Editing a nanobody against a Cloeon dipterum peptidase A1 protein

The target was a peptidase A1 domain-containing protein from Cloeon dipterum: MSHKFWPFWHSHKEMDRSRSTQDLVRCSPNNHNAPYVGGMFNKSSCYVHPGYVHRNIGTTSFGTGYFVQENNQPVYEHREYYFLVGGDVSFRPFMQVAENLRFKVGCTKQNRPIYIGTMAINGQELSGPVVDGTCFVNYNGAVYFDKYNYKILALNEG

The starting nanobody, numbered sequentially along its chain: QVQLQESGGGLVQPGGSLRLSCAASGRGANVPNMGWFRQAPGKGREFVASINSEVDNTDYTDSVKGRFTISRDNAKNTMYLQMNNLKPEDTATYYCARRLPRILSRDESYFAHWGQGTQVTVSS

Computed backbone of the complex, before any changes:
């Protein structure tokens, strides 16, 4: 079984050496400087924790990834992270998106779905997990949240 | 401006319990994002626990996990810190503070409107 319209996770190691960045999902498609949607695998939770990664200026390499893990804890990862690739998806205001169109990355221990969202911080769209209708983003080690004005990654319609 | 007042400190033997209160008053006293810090003599102020009632988040420094419980009574605009199994190293002045809106950080720089502090002494 496959989700031919959904994006897939690809390791940082694979993307650094051999892959075009054109298929990578960005936090904002209209901003060529926008960071890329990233993911960190946490063995204890068994799902990919969403976040973002900046490309290093003037290079084809990528820097530190910024993620939010269980209990809204900030974490960063220098090497062991993933990029979100492909799919017929976009970030849209969450109020405009039916739940079945939202890209699901996993579930909490209480079996509540986890999605990917973006929120604007200091003029940047940054990505992180959406849990129970709230988007969380790790900005410089502080976790920001928004319940009302975030976008959610969803399958394009029509 | 919101004003915060701690109470409930005192002298207690090791293994004992205390409940600290942080009452919020003044304009804007409904403060859903708050925390506790403590400062022992000669040391810097350190994070103890925080609570955000908007997203039902609680957080604790490692040395108090399982012993301390933070809670909030929204009707009274009062935050509590239930401290069980107290140890001599918990001896400190405890401060409550408001955390900036929509932020979940342990860093002291994100907190303001500090209370005056309440002394907790754990001595055999």
């Amino acid at each position: 079984m496959s989700h031919k319209f959904w994006p897939f996770w690809h390791s940082h190691k694979e993307m650094d050496r051999s892959r075009s960045t054109q298929d990578l999902v960005r936090c904002s498609p209209n901003n060529h400087n926008a960071p890329y949607v990233g993911g960190m695998f946490n063995k204890s939770s068994c799902y990919v924790h969403p976040g973002y990664v900046h490309r290093n200026i003037g290079t084809t390499s990528f820097g530190t990834g910024y993620f939010v893990q269980e209990n809204n804890q900030p974490v960063y990862e220098h090497r062991e992270y993933y990029f979100l690739v492909g799919g017929d998806v976009s970030f849209r205001p969450f109020m405009q998106v039916a739940e079945n169109l939202r890209f699901k990355v996993g579930c909490t221990k209480q079996n509540r779905p986890i999605y990917i969202g973006t929120m604007a911080i200091n003029g940047q769209e940054l990505s992180g997990p959406v849990v129970d209708g709230t988007c969380f983003v790790n900005y410089n080690g502080a976790v920001y949240f928004d319940k009302y004005n975030y976008k959610i990654l969803a399958l394009n319609e029509g | 401006q919101v004003q915060l007042q701690e109470s409930g400190g005192g002298l207690v033997q090791p293994g004992g319990s205390l409940r600290l209160s942080c009452a919020a008053s003044g304009r804007g006293a409904n403060v859903p994002n708050m925390g506790w810090f403590r400062q022992a003599p000669g040391k810097g102020r350190e994070f103890v626990a925080s609570i955000n009632s908007e997203v039902d988040n609680t957080d604790y420094t490692d040395s108090v996990k399982g012993r301390f419980t933070i809670s909030r009574d929204n009707a009274k605009n009062t935050m509590y810190l239930q401290m069980n199994n107290l140890k001599p190293e918990d001896t400190a002045t405890y401060y409550c503070a408001r955390r900036l809106p929509r932020i979940l950080s342990r860093d002291e720089s994100y907190f303001a409107h500090w209370g005056q502090g309440t002394q907790v002494t754990v001595s055999s």

All structures and binding outcomes here were computed, and none was measured in an assay.

The first mutant combined D59Y and L104V. In the binder's CDR2, Asp59 grazed target Gln73. In CDR3, Leu104 packed against target Asn72, Phe136, Val143 and Phe145 and shared a backbone hydrogen bond with Val143. Modelling returned greatly impaired binding. No reliable pose emerged, perhaps because valine was too short to fill leucine's place.

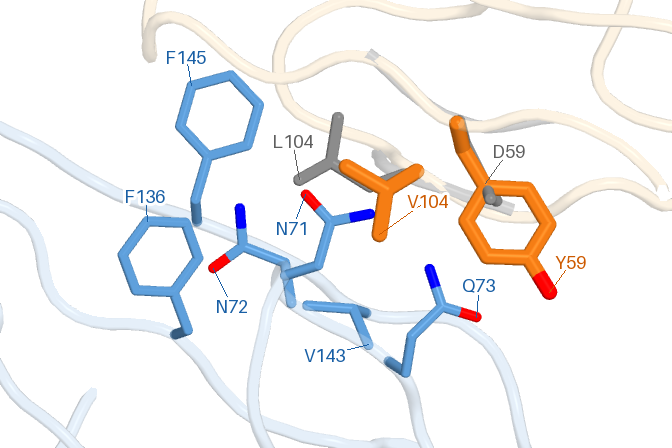
L104V and D59Y overlaid on the earlier pose near target Gln73, Phe136 and Phe145, with old side chains gray, new ones orange and target residues blue. Dashes in these pictures mark polar contacts in a single prediction; the text goes by what most predictions agree on, which may be fewer bonds.

Next came V55L, R102G and I103V. Val55 rested on target Phe136 and Phe145, and Ile103 on Tyr144. Arg102 packed on target Phe145, bonded to it backbone to backbone, and formed a salt bridge with Asp146. In prediction, this mutant outperformed the start, and it became the working design.

Leu55 and Val103 kept their partners, while Gly102 retained only the backbone bond. Binder Asn57 gained a hydrogen bond to target Asn71, though binder Asn52 and Glu54 lost their hold on Phe145, and Glu54 its bond to Lys147. The salt bridge was evidently dispensable. Leucine's longer reach may have suited the two aromatic rings, but no edit was tested alone.

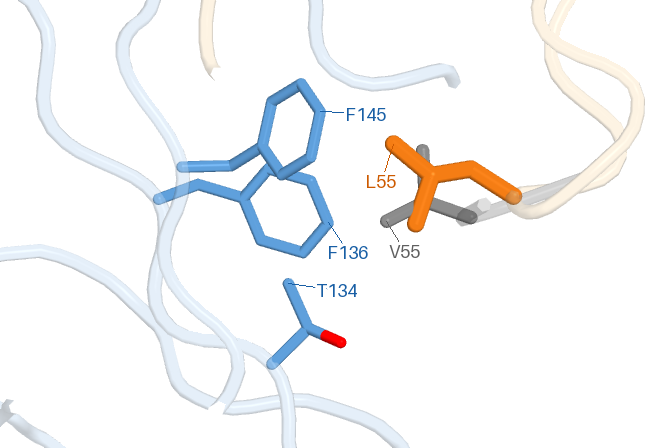
V55L beside target Thr134, Phe136 and Phe145.

T58V, D59Y and S105W followed. Thr58 made a backbone hydrogen bond to target Asn71, Asp59 now bonded to Gln73, and Ser105 sat against Ala142. Set against the working design, predicted binding was far inferior. The complex could not be modelled with confidence, possibly because tryptophan crowded a spot that had held a small serine.

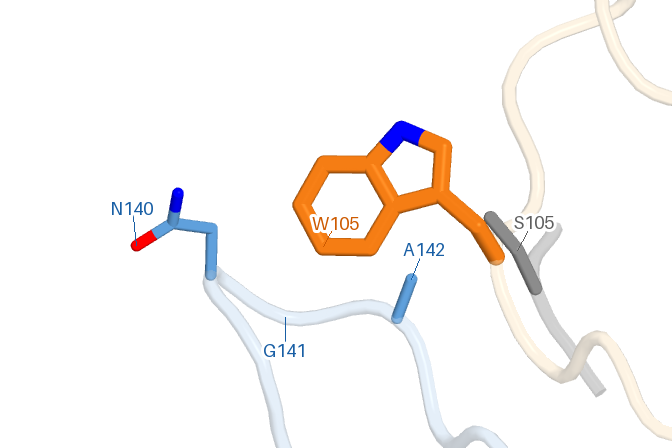
S105W overlaid on the earlier pose near target Gly141 and Ala142.

L55F and Y110R changed the leucine on target Phe136 and Phe145, and a CDR3 tyrosine that packed on target Ala142 and hydrogen-bonded to Tyr144. The pair seemed to hurt predicted binding badly. With no dependable pose, the cause was uncertain, but a flexible, charged arginine would be a poor substitute for a flat ring.

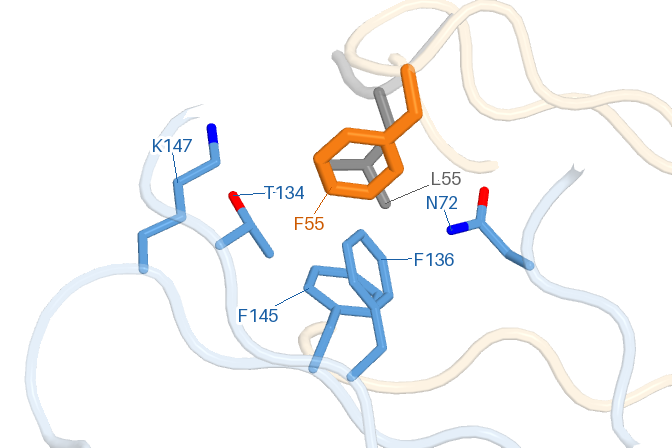
L55F near target Phe136 and Phe145.

Another mutant paired N57R with L104S. Asn57 bonded to target Asn71, while Leu104 lay against Asn72, Phe136 and Phe145. These edits were predicted to weaken the interaction severely, and no trustworthy pose appeared. Serine probably left the aromatic patch uncovered, and arginine may have been too long for asparagine's bond.

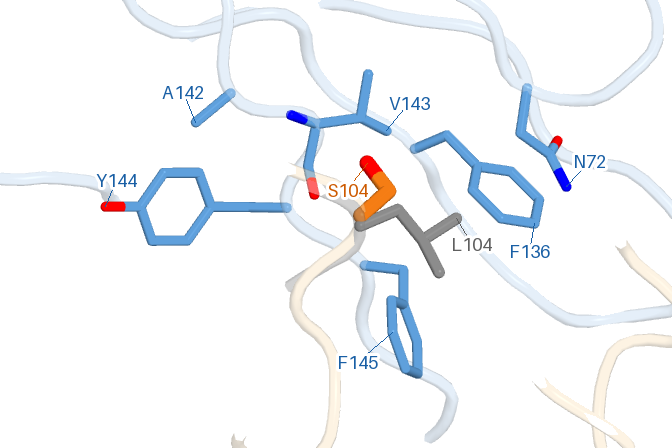
L104S overlaid on the earlier pose near target Asn72, Phe136 and Phe145.

G102P and Y110H altered the glycine bonded to target Phe145 and the tyrosine touching Ala142 and Tyr144. If the binder took these on, its engagement would likely be much impaired. Pro102 kept the backbone bond and added packing on Phe145, but His110 only brushed its partners. The pose shifted, and binder residues 57 to 59 lost their bonds to target Asn71 and Gln73. Proline's rigidity or histidine's smaller ring may have tilted the binder.

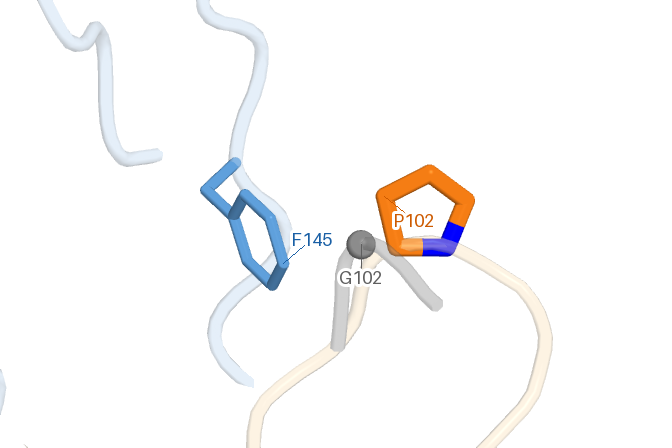
G102P beside target Phe145.

V103I, L104M and Y110F changed residues lying on target Tyr144, the Phe136 and Phe145 patch, and Ala142, respectively. The model reported a steep drop in binding and gave no convincing pose. Isoleucine had served at 103 in the start, so suspicion fell on methionine's unbranched shape or the loss of the tyrosine hydroxyl.

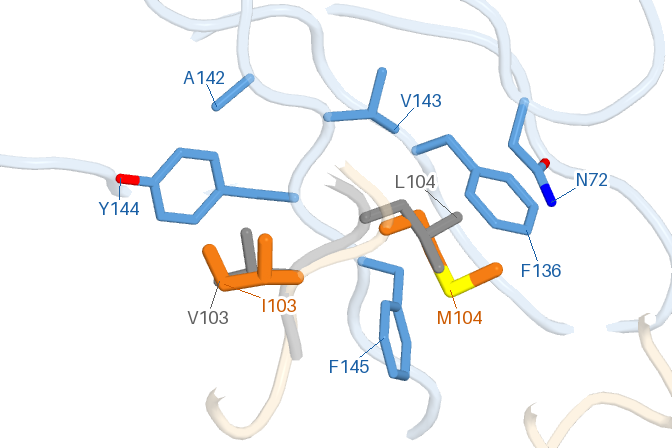
L104M and V103I near target Phe136, Tyr144 and Phe145.

D59L and V103E replaced the aspartate bonded to target Gln73 and the valine against Tyr144. The mutant's computed binding fell far short of the working design's. Its placement was unresolved, but leucine's side chain cannot hydrogen-bond, and glutamate may have brought unwelcome charge to a nonpolar contact.

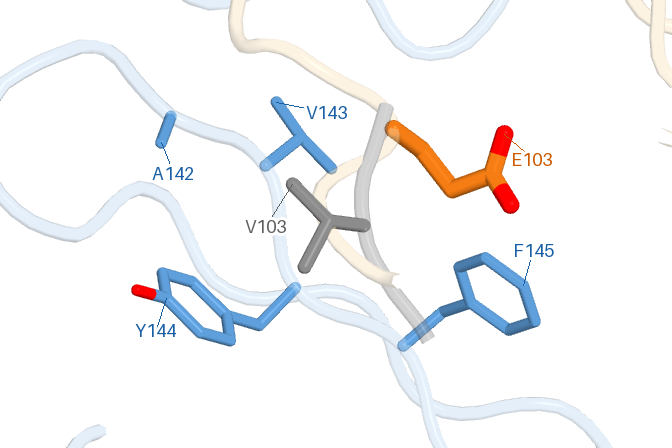
V103E overlaid on the earlier pose near target Tyr144.

L104D and S105R put charges where leucine had covered the target's phenylalanines and serine had met Ala142. Beside the working design, modelled binding was much poorer. No credible pose formed, plausibly because burying charges against nonpolar groups costs them their surrounding water.

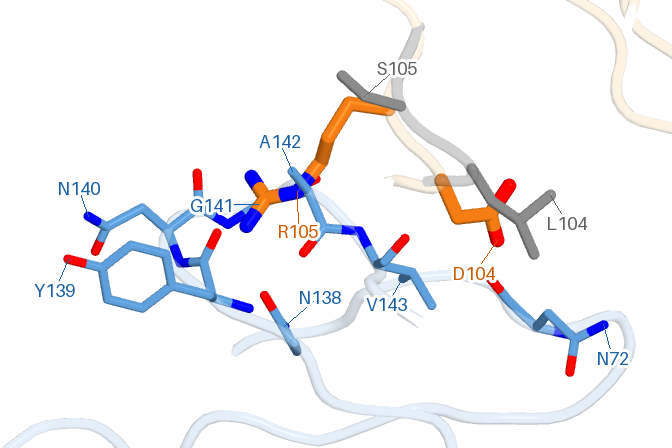
L104D and S105R overlaid on the earlier pose near target Asn72, Ala142 and Val143.

L104W and Y110V enlarged the residue on target Phe136 and Phe145 and shrank the one on Ala142 and Tyr144. The combination appeared very harmful to predicted binding. It yielded no settled pose. Tryptophan may have overfilled one site, while valine could not supply tyrosine's hydrogen bond at the other.

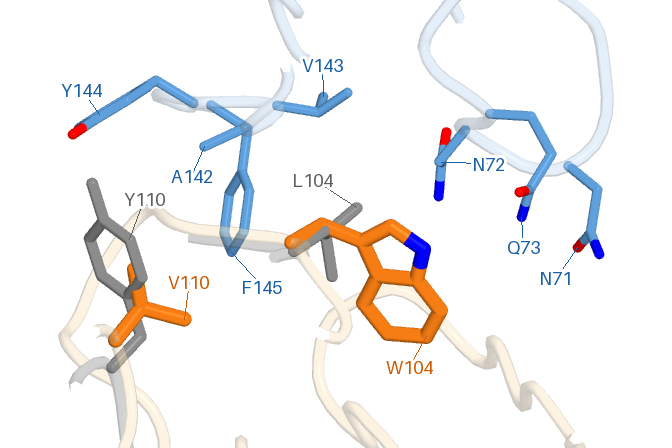
L104W and Y110V near target Asn72, Ala142, Tyr144 and Phe145.

N30S and P32N changed CDR1 residues that had no steady contact with the target. They strengthened the predicted interaction and joined the working design. Neither new residue engaged the target, while binder Asp59 lost its bond to Gln73 and Leu104 its packing on Phe136. The contacts did not explain the gain.

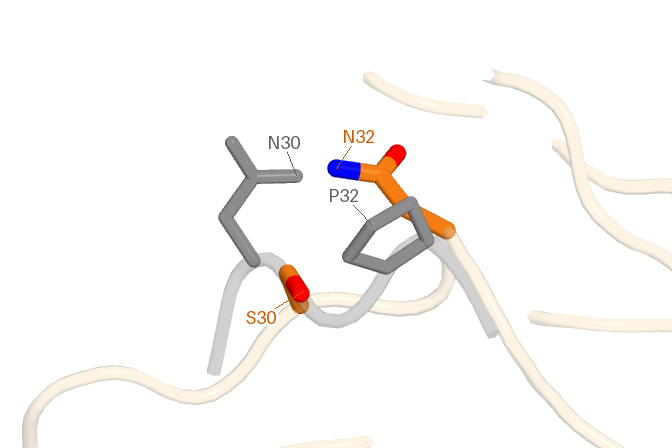
N30S and P32N, with the old binder overlaid on the new pose and no target residue close enough to draw.

D59Q and L104M came next. Asp59 now only skimmed target Gln73, and Leu104 packed on Asn72 and Phe145 while keeping its backbone bond to Val143. With these edits, engagement was expected to suffer greatly. The model found no firm pose. Since Asp59 touched so little, the loss of leucine's branched shape seemed the likelier cause.

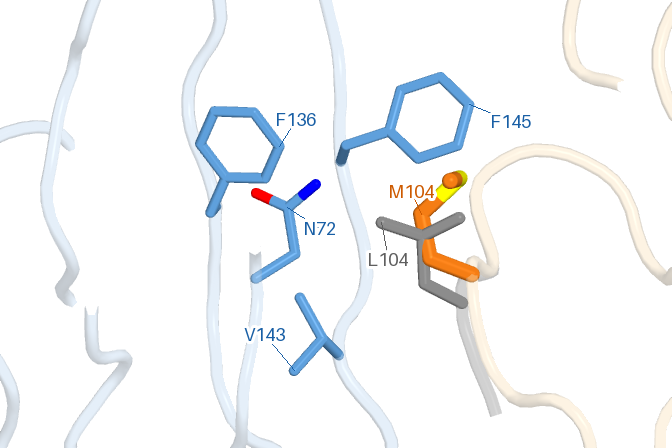
L104M near target Asn72, Val143 and Phe145.

P101R and F111Y altered CDR3 residues with no lasting target contact. The prediction was improved binding, and both edits entered the working design. Arg101 and Tyr111 made no steady contact either. An effect on the loop's shape was possible, but the contacts offered no explanation.

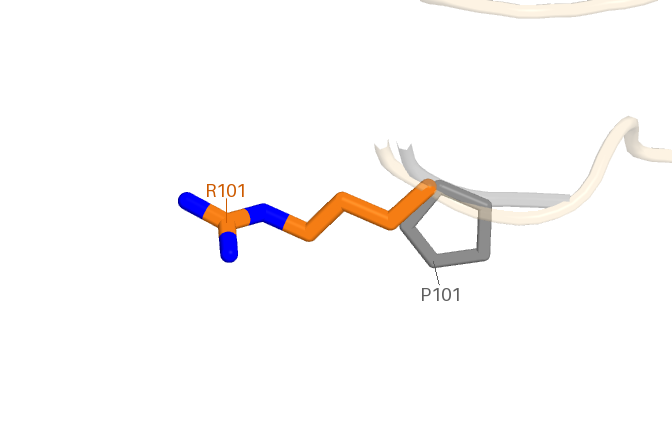
P101R, with no target residue close enough to draw.

L55F, N57V and Y110N were tried together. Leu55 lay on target Phe136 and Phe145, Asn57 bonded to Asn72 and the backbone of Asn71, and Tyr110 met Ala142 and Tyr144. Predicted binding trailed the working design by a wide margin. No pose was reliable. Valine lacked asparagine's bonding amide and Asn110 lacked tyrosine's ring, so phenylalanine need not have been at fault.

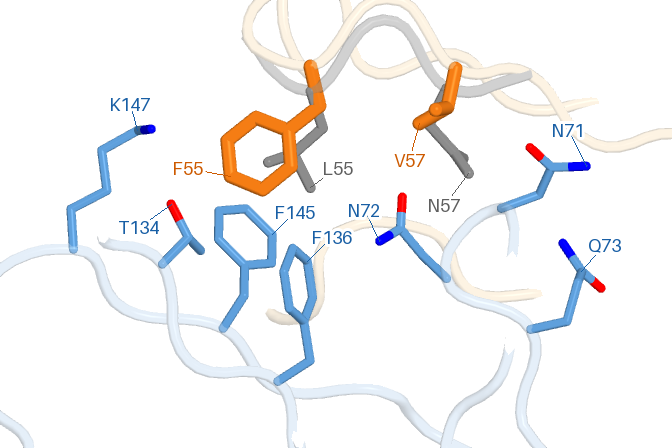
L55F and N57V overlaid on the earlier pose near target Asn71, Asn72, Phe136 and Phe145.

G102Y and S105G changed the glycine bonded to target Phe145 and the serine against Ala142. Compared with the working design, computed binding was far weaker, and the binder could not be placed confidently. Position 102 had once held arginine, so size alone was an unlikely explanation. A rigid ring may have fitted poorly, or Gly105 may have loosened the loop.

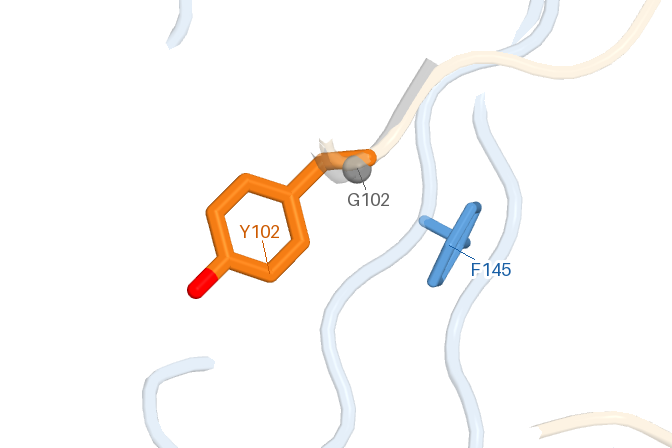
G102Y beside target Phe145.

D107S and A112T involved CDR3 residues that did not consistently touch the target. They seemed to matter little for predicted binding and were not kept. The new residues also made no steady contact, which may explain the tolerance, although binder Asn57 lost its bond to the target's Asn71 backbone.

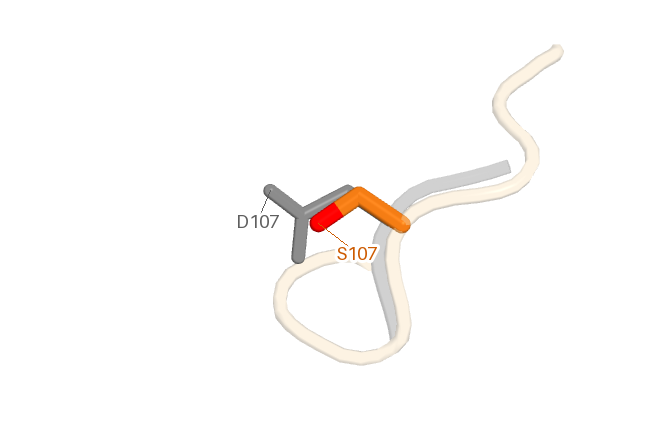
D107S, with no target residue close enough to draw.

V103F and Y110H changed two residues that met target Tyr144, by packing and by a hydrogen bond, respectively. They sharply weakened the predicted interaction and left no believable pose. Phenylalanine may have crowded Tyr144, and histidine had already made poor contact at 110 in an earlier mutant.

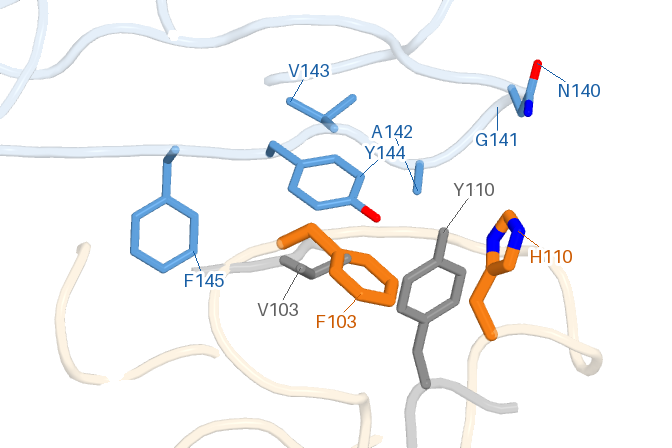
V103F and Y110H near target Ala142 and Tyr144.

V31I in CDR1 and S53T in CDR2 each added a carbon to a residue without steady target contact. With them, predicted engagement was roughly preserved, and the working design stayed as it was. Neither new side chain engaged the target, probably why little changed.

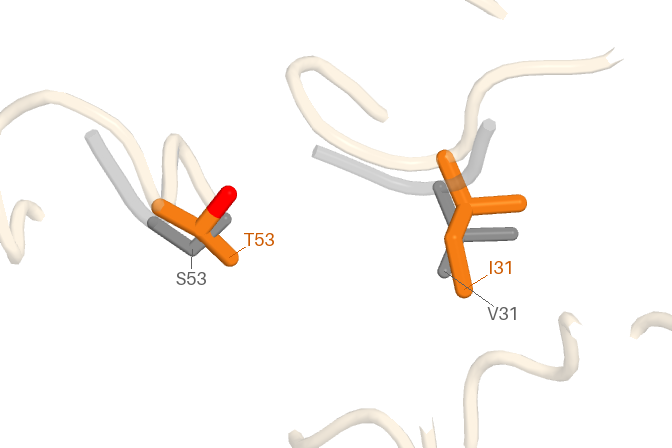
V31I and S53T, with no target residue close enough to draw.

The best design carried N30S, P32N, V55L, P101R, R102G, I103V and F111Y. It had a confidently modelled interface and was predicted to bind far better than the start: QVQLQESGGGLVQPGGSLRLSCAASGRGASVNNMGWFRQAPGKGREFVASINSELDNTDYTDSVKGRFTISRDNAKNTMYLQMNNLKPEDTATYYCARRLRGVLSRDESYYAHWGQGTQVTVSS

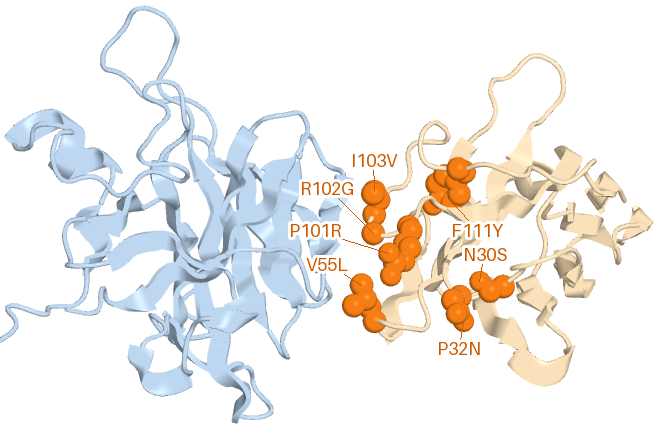
The final complex, with the target pale blue, the binder pale orange and the changed side chains as orange spheres.

The predictions favored a binder whose CDR3 ran along the target's Ala142 to Phe145 strand, with backbone bonds from Gly102 to target Phe145 and from Leu104 to target Val143. The preferred binder side chains were leucine at 104 against Asn72 and Phe145, a modest branched residue at 103 on Tyr144, small serine at 105 on Ala142, and tyrosine at 110 to cover Ala142 and bond to Tyr144. In CDR2, they favored leucine at 55 on target Phe136 and Phe145, and asparagine at 57 for bonds to Asn71 and Asn72, with Glu54 resting on Lys147. A salt bridge to target Asp146 appeared unnecessary.

Edits always came in groups, so these preferences were inferences. Still, every mutant that replaced binder Asn57, Asp59, Leu104, Ser105 or Tyr110 fared far worse in prediction, even with conservative swaps. The models argued against adding charge or large rings at 103 to 105, and favored exploring nearby loop positions that did not touch the target, where edits were neutral or helpful.